The target was a PepSY domain-containing protein from Thermaceae.

Target sequence: MGLEQALEVAQRYLEQRPEPYKAELKYKRREGWLVWEFRLGGFEVWVDAQNGRVNYLRPRPIPPHARRPHLPFQQALSLARTLVPQVEKLELKPKEGLLIWEVRGGPQEIWLDAQSGRVLRRNP

Starting binder sequence: QDEDEDEGESDEEELVTNLIALRAMRELGYKQKGIDLLTKNLKFLYKNAKGFSSSAKALFKEVISQ

Folding the sequences together gives this model.
């Protein structure tokens, strides 16, 4: 199940369509679940990447930097897809005095400036 | 502008944080399906992890029995 399908599941479960400030494909070793972990709308939600069910939900207050991002999730996702073949992580976070969208896809890690969308770092 | 991280969260931190969240959801009249889901996940964590403090165990028993 892809990121956007899983995001739709999370939004339907919440009965709202907030944009996330975190989306990450994770393997939860103890549970044996491969999940899309989202942070959106004041919650953390895990969507099972194999069966599309919501496996986890808890309240998680939205940090101030994520309430009205200058570059919103969907625009950051579009940019990330020009840089990596499969987006496995997209997270808005402060790093080294800047606000960034952290992107992972396979071996690649990329930082996008959360205001301009400029690539600040690419590794490798 | 703190980074919102829970990676590297210990089992005890996960248990206690989520028990507090569960209690808050009950008090605020949150949807029962969400309360049941978190309860199930906490029971799984308690059963399958080790090394919880006496206070964490007491909190688990207090909150889950409500």
């Amino acid at each position: 199940m892809g990121l956007e399908q899983a995001l739709e599941v999370a939004q339907r479960y919440l009965e709202q369509r907030p944009e996330p400030y975190k989306a990450e494909l994770k393997y939860k070793r103890r549970e044996g679940w491969l999940v899309w972990e989202f942070r959106l709308g004041g919650f953390e939600v895990w969507v099972d990447a194999q069966n599309g069910r919501v496996n986890y939900l808890r309240p998680r207050p939205i940090p101030p930097h994520a309430r009205r991002p200058h570059l919103p999730f969907q625009q950051a996702l579009s940019l990330a897809r020009t840089l990596v073949p499969q987006v496995e992580k997209l997270e808005l976070k402060p790093k080294e005095g800047l606000l960034i969208w952290e992107v992972r896809g396979g071996p690649q890690e990329i930082w996008l400036d959360a205001q301009s969308g400029r690539v600040l770092r690419r590794n490798p | 502008q703190d980074e919102d991280e829970d990676e590297g969260e210990s089992d005890e931190e996960e248990l206690v944080t989520n028990l507090i969240a569960l209690r808050a959801m009950r008090e605020l009249g949150y949807k029962q399906k969400g309360i049941d889901l978190l309860t199930k996940n906490l029971k799984f964590l308690y059963k399958n992890a080790k090394g919880f403090s006496s206070s964490a165990k007491a909190l688990f028993k207090e909150v889950i029995s409500q």

Every structure and every effect on binding described here was predicted by computation, and none was measured.

The first variant was T17→R + G34→E. In the starting binder, T17 on helix 1 only grazed target R58, and G34 on helix 2 had little contact with target Y13 and L57. Against the target, this form was predicted to perform better than the starting design, and it became the baseline. The pose shifted: R17 lay against target R58 despite their shared charge, and E34 packed against target F43 and L57. Binder Y30 also reached target P59, and some salt bridges were exchanged. The longer side chains probably filled unused space, although neither could be credited separately.

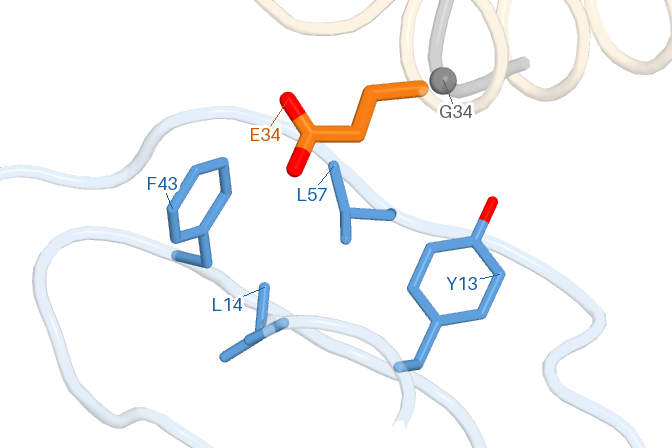
G34→E is shown with target Y13, L14, F43 and L57, with the old side chain in gray, the new one in orange and target residues in blue. Each close-up shows one of several predicted models, with close polar atoms joined by dashes; the text goes by what most predictions agree on, which may be fewer bonds.

Next came I64→M, on helix 3, where the isoleucine had no lasting contact with the target. Of the two designs, the better predicted binder was the variant, so M64 was carried forward. The methionine also stayed clear of the target, and the contacts did not explain the gain.

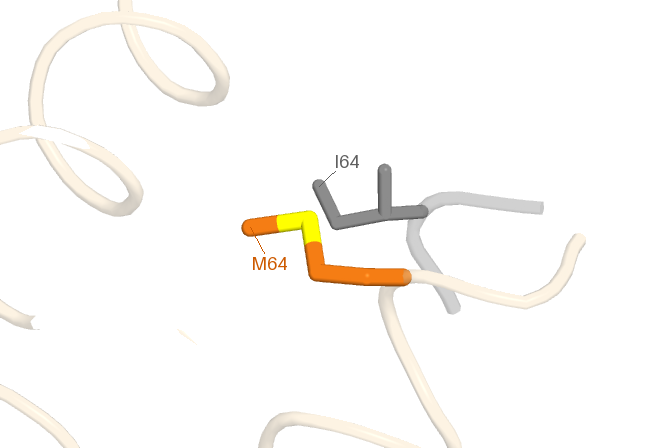
I64→M is shown, with no target residue close enough to draw.

N18→D replaced a helix 1 asparagine that packed against target Y56 and hydrogen-bonded to it. Placed in the baseline, it shifted predicted binding strongly for the better and was kept. D18 made the same contacts, while binder A21 settled against target P59. Aspartate keeps the shape of asparagine but adds a negative charge, which may have suited a spot near target R58 and binder R17, though it formed no salt bridge with the target.

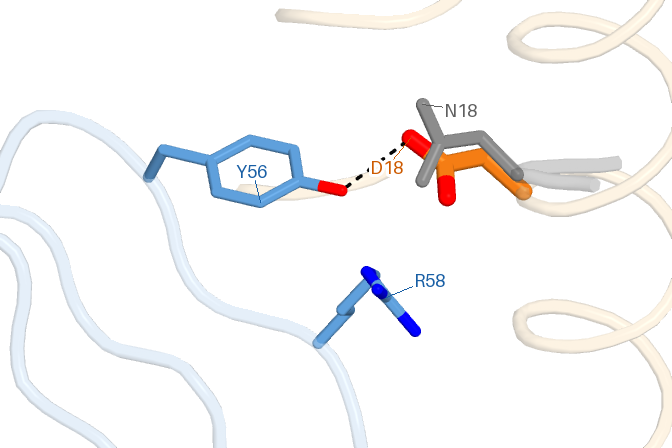
N18→D is shown with target Y56 and R58.

L38→Y changed a helix 2 leucine that rested against target Y56. The variant was expected to bind far less tightly than the baseline. No reliable pose emerged, so its contacts could not be read. A rigid aromatic ring may have fitted poorly where the leucine had sat.

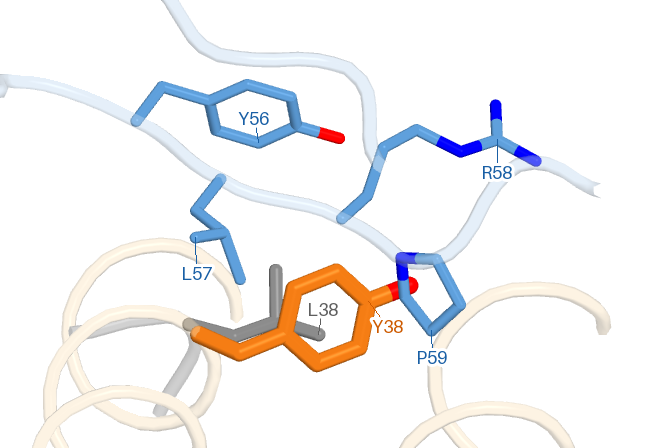
L38→Y is shown with target Y56, L57, R58 and P59.

E5→K reversed a charge in the binder's acidic N-terminal loop, where E5 had no stable partner on the target. Put simply, the binder was predicted to stick about as tightly as before, and the baseline was retained. The pose moved, but K5 found no partner either, suggesting that charge mattered little here.

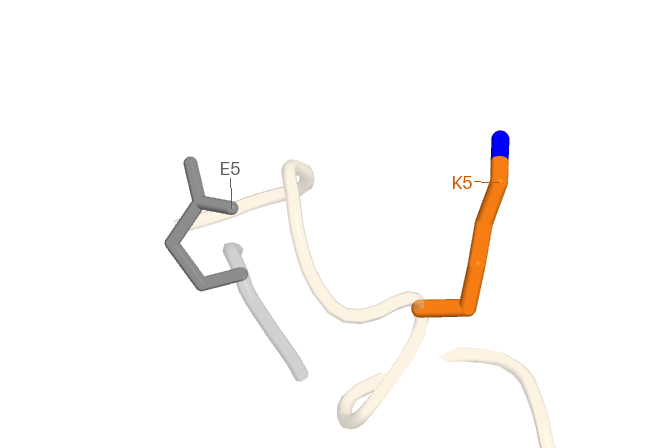
E5→K is shown with the old binder laid onto the new pose and no target residue near enough to draw.

In D18→L + L59→F, the aspartate had packed against and hydrogen-bonded to target Y56, while binder L59 on helix 3 had no regular target contact. What the pair did, basically, was reduce predicted binding sharply. L18 leaned on target R58 instead of Y56, and F59 remained out of contact. Binder R17 lost its packing against target R58, along with a hydrogen bond it made to target Y56 in the baseline. Leucine's side chain cannot hydrogen-bond, making position 18 the likelier cause, but F59 could have contributed.

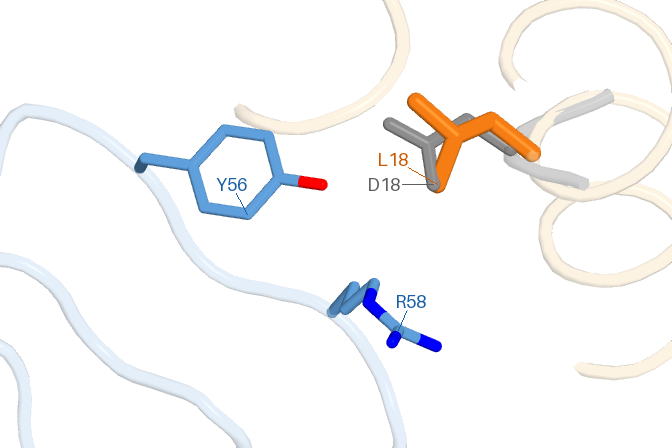
D18→L is shown with target Y56 and R58.

L37→Y altered a helix 2 leucine that lay across target V54, N55 and Y56. Against the target, the tyrosine form performed far worse than the baseline in the prediction, and it could not be placed with confidence. The leucine probably fitted this stretch of backbone and side chains too closely to leave room for a larger ring.

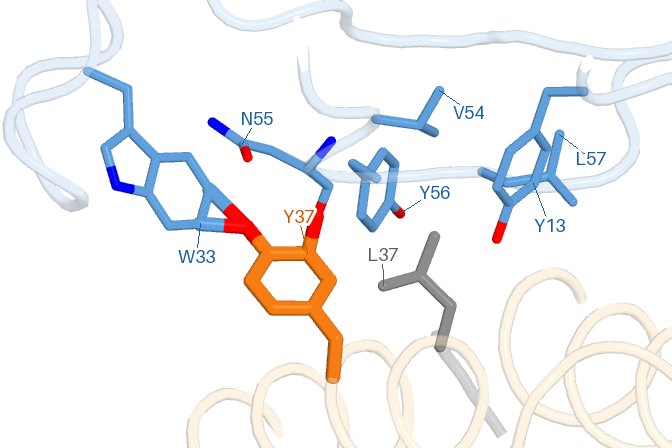
L37→Y is shown with target Y13, W33, V54, N55, Y56 and L57.

E34→K exchanged the glutamate lying against target F43 and L57 for a positive residue. Of the two designs, the baseline was the better predicted binder by a wide margin. K34 touched target L57 but no longer F43. Binder K31 lost a hydrogen bond to the backbone of target L14, binder K33 lost its salt bridge with target E15, and binder A21 left target P59. A third lysine beside K31 and K33 may have unsettled this part of the binder.

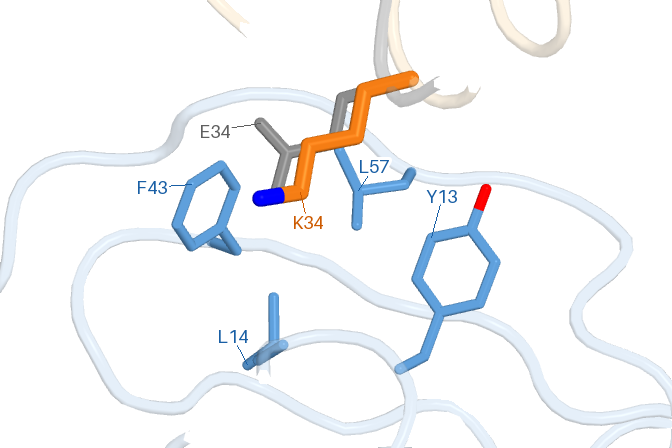
E34→K is shown with target Y13, L14, F43 and L57.

M25→A shortened a helix 1 side chain that packed against target P59. In the baseline, this replacement shifted computed binding very unfavorably. A25 made no lasting target contact, and binder L38 came away from target Y56. Methionine's long nonpolar chain was probably needed to reach the proline ring and support the packing nearby.

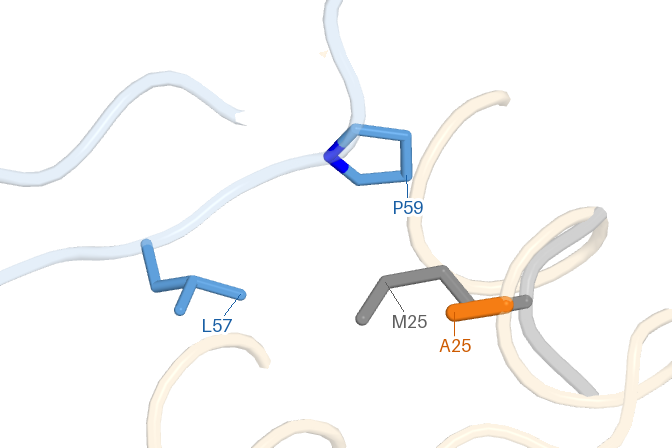
M25→A is shown with target L57 and P59.

E5→Q removed the charge from the loop glutamate, which had no consistent target contact. The variant was expected to bind about as well as the baseline and was not adopted. Q5 also stayed free. Binder D4 came near the like-charged target E91, with no evident cost.

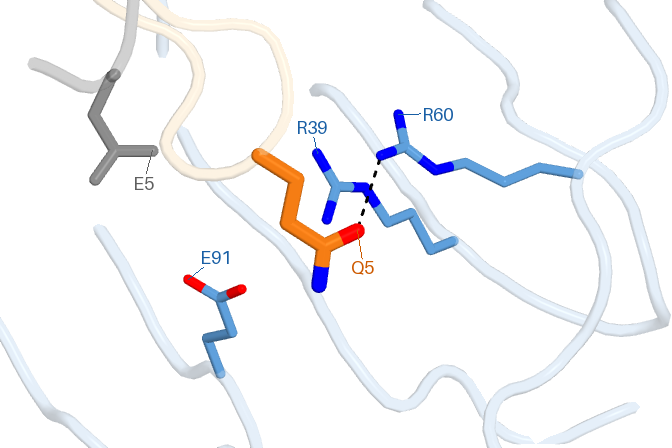
E5→Q is shown with target R39, R60 and E91, with the old binder laid onto the new pose.

E5→A cut the same unpartnered side chain back to a methyl group. Put simply, the modelled binder stuck much as before, and E5 stayed. A5 formed no stable contact, so this position seemed indifferent to size as well as charge.

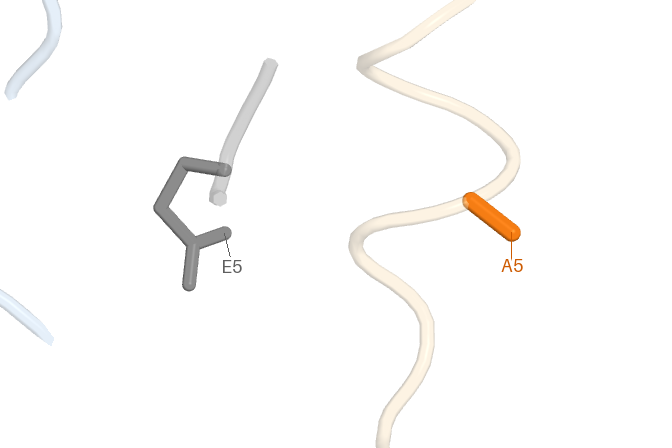
E5→A is shown with the old binder laid onto the new pose and no target residue within drawing range.

E14→V + E34→I replaced two glutamates with branched, nonpolar residues. E14 on helix 1 had formed a salt bridge with target R30 while sitting near the like-charged target E31, and E34 had packed against target F43 and L57. The combined effect was a large drop in predicted binding. V14 only brushed target R30, and I34 kept target L57 but lost F43. Binder Y30, K31 and L38 lost their contacts with target P59, L14 and Y56, respectively. This variant alone could not separate the cost of the missing salt bridge from that of the altered packing.

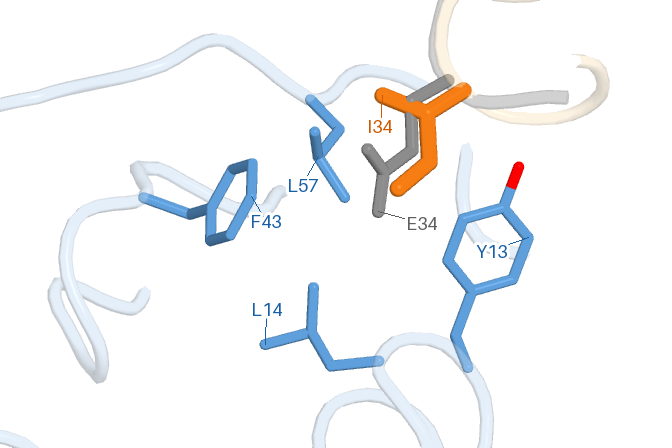
E34→I is shown with target Y13, L14, F43 and L57.

M25→S put a small polar residue in place of the methionine that met target P59. Against the target, the serine form was predicted to perform far worse than the baseline, and no dependable pose was found. Like alanine, serine presumably lacked the length and nonpolar surface to cover the proline.

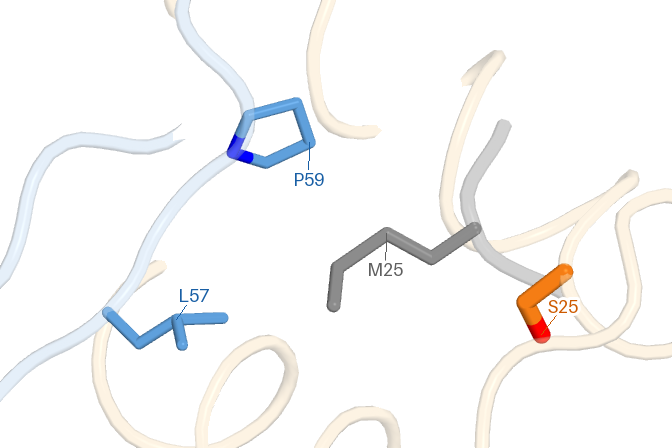
M25→S is shown with target L57 and P59.

L38→E introduced a charge where the leucine touched target Y56. Between this variant and the baseline, the prediction heavily favored the baseline. The pose was too uncertain to interpret. Taken with the tyrosine result, this suggested a need for a nonpolar side chain of moderate size.

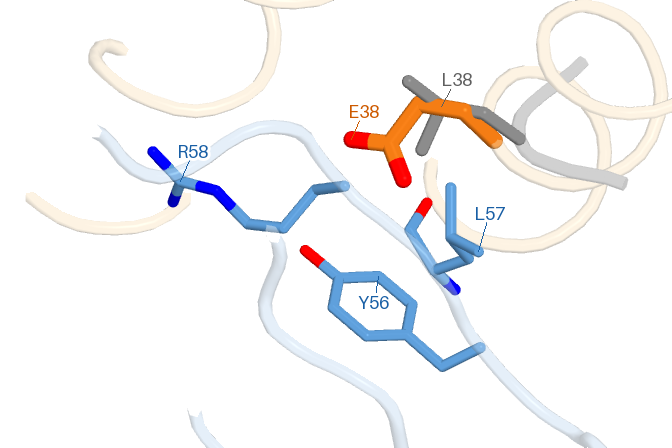
L38→E is shown with target Y56, L57 and R58.

R17→K kept the positive charge of an arginine that hydrogen-bonded to target Y56 and packed against target R58. Placed in the baseline, it shifted predicted binding steeply downward. K17 lost both interactions yet remained near the positive charge of target R58. Arginine's flat guanidinium group can stack on another arginine and donate hydrogen bonds in several directions, so lysine probably kept the repulsion without the compensation.

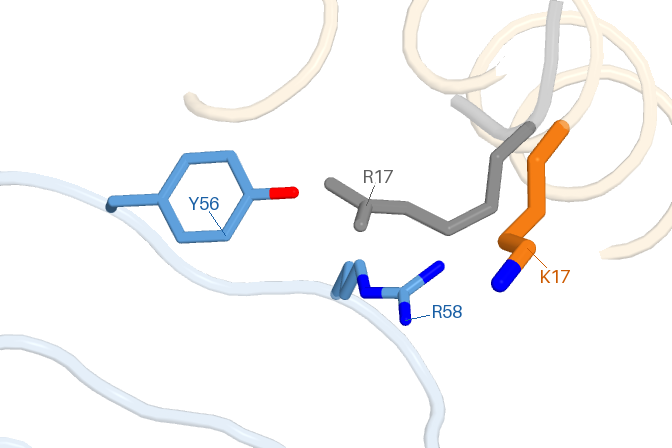
R17→K is shown with target Y56 and R58.

R17→T + E34→Q restored the original threonine and turned the glutamate into its neutral amide. R17 had engaged target Y56 and R58, and E34 had met target F43 and L57. The variant was expected to bind less tightly than the baseline. T17 scarcely reached target R58, which now formed a salt bridge with binder D18. Q34 preserved both packing contacts, but binder K31 and K33 each lost a backbone hydrogen bond, with target L14 and Y13 respectively. Either the missing arginine or the missing negative charge could have caused the decline.

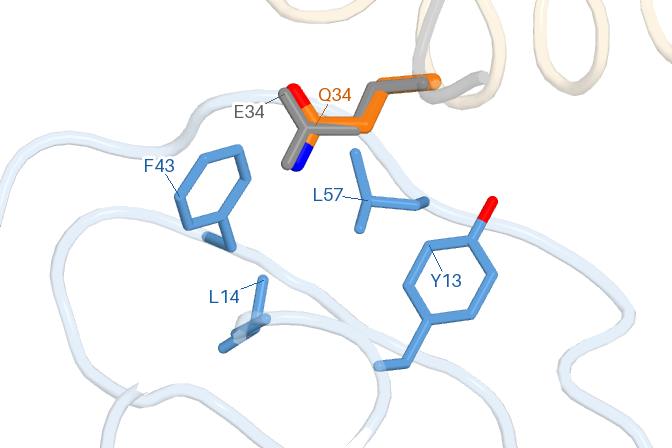
E34→Q is shown with target Y13, L14, F43 and L57.

E34→I was then made alone, again replacing the glutamate that touched target F43 and L57. Put simply, the binder was predicted to stick much less tightly. I34 reached only target L57, and binder Y30, K31 and L38 lost the same contacts as in the double replacement. Isoleucine was therefore sufficient for a large loss without V14. Although the site's partners were nonpolar, it seemed to favor glutamate's reach and charge over a residue branched close to the backbone.

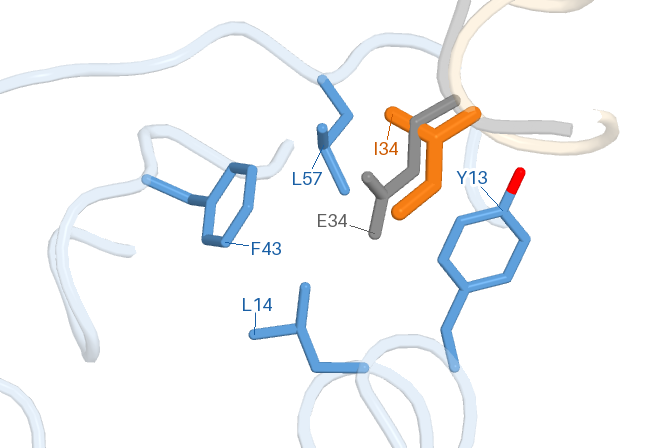
E34→I is shown with target Y13, L14, F43 and L57.

E5→D + R17→K shortened the unpartnered loop glutamate and replaced the arginine that contacted target Y56 and R58. What this did, basically, was weaken computed binding greatly. D5 stayed free. K17 packed against target R58 this time, but sat near the positive target R60 as well and made no hydrogen bond to target Y56. Binder D18 gained a salt bridge with target R58. Since R17→K alone had also caused a large loss, it was the likely cause here.

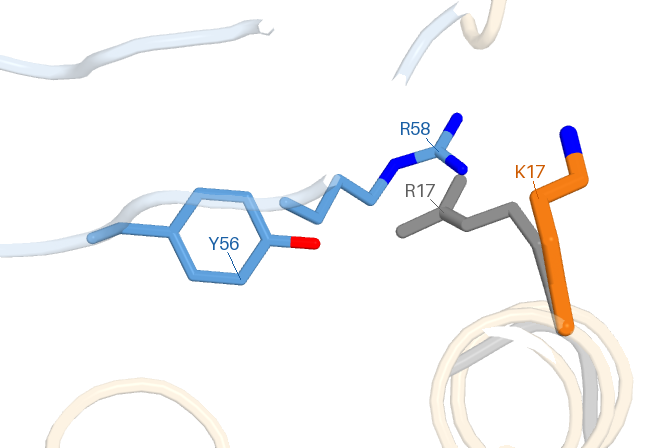
R17→K is shown with target Y56 and R58.

E14→V + R17→S changed two helix 1 residues, the glutamate paired with target R30 and the arginine that met target Y56 and R58. Against the target, this form was predicted to perform worse than the baseline. V14 had no lasting contact, while S17 hydrogen-bonded to target R58, which also formed a salt bridge with binder D18. These new bonds apparently did not make up for the lost ones, though neither replacement was isolated. The decline was milder than with K17, perhaps because serine carried no repelling charge.

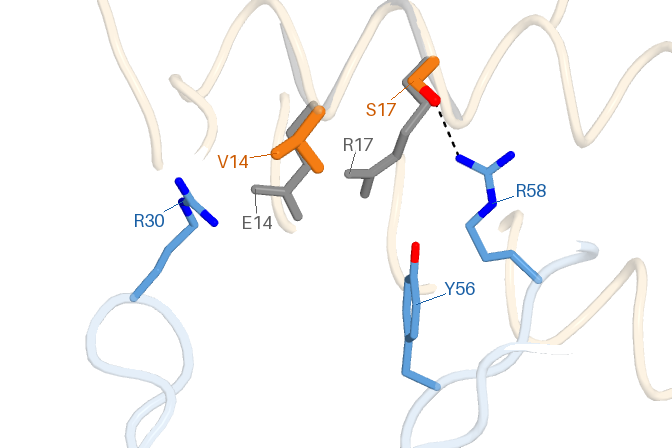
R17→S and E14→V are shown with target R30, Y56 and R58.

The best design overall carried T17→R + N18→D + G34→E + I64→M. It was predicted to bind far better than the starting design, with a confidently modelled interface.

Final binder sequence: QDEDEDEGESDEEELVRDLIALRAMRELGYKQKEIDLLTKNLKFLYKNAKGFSSSAKALFKEVMSQ

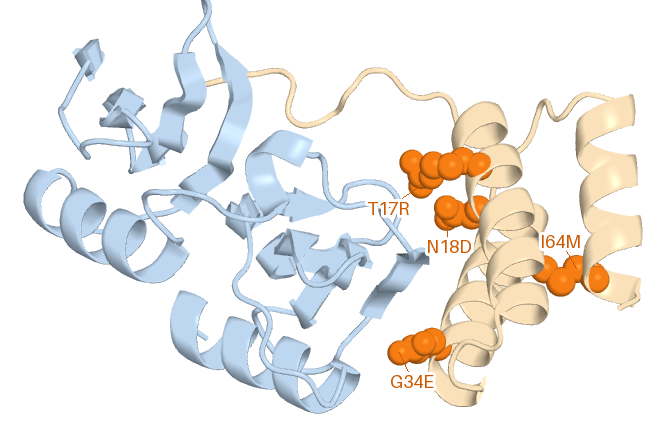
The whole final complex is shown with the target in pale blue, the binder in pale orange and the side chains that differ from the start as orange spheres.

The predictions favored a binder that covered target V54 through P59 and neighboring F43. Target Y56 was central, taking hydrogen bonds from binder R17, packing from binder L37, L38 and N41, and both from binder D18. The preferred side chains were arginine at 17, a small acidic residue at 18, leucines at 37 and 38, a long nonpolar residue at 25 to reach target P59, and glutamate at 34 against target F43 and L57. At the edges, binder D11 and E14 paired with target R30, and binder K31 and K33 with target E15, though none of these was tested alone. Methionine was favored at 64 for no visible reason, while position 5 tolerated varied side chains. The predictions argued against lysine at 17, small residues at 25, lysine or isoleucine at 34, tyrosine at 37 or 38, and a negative charge at 38.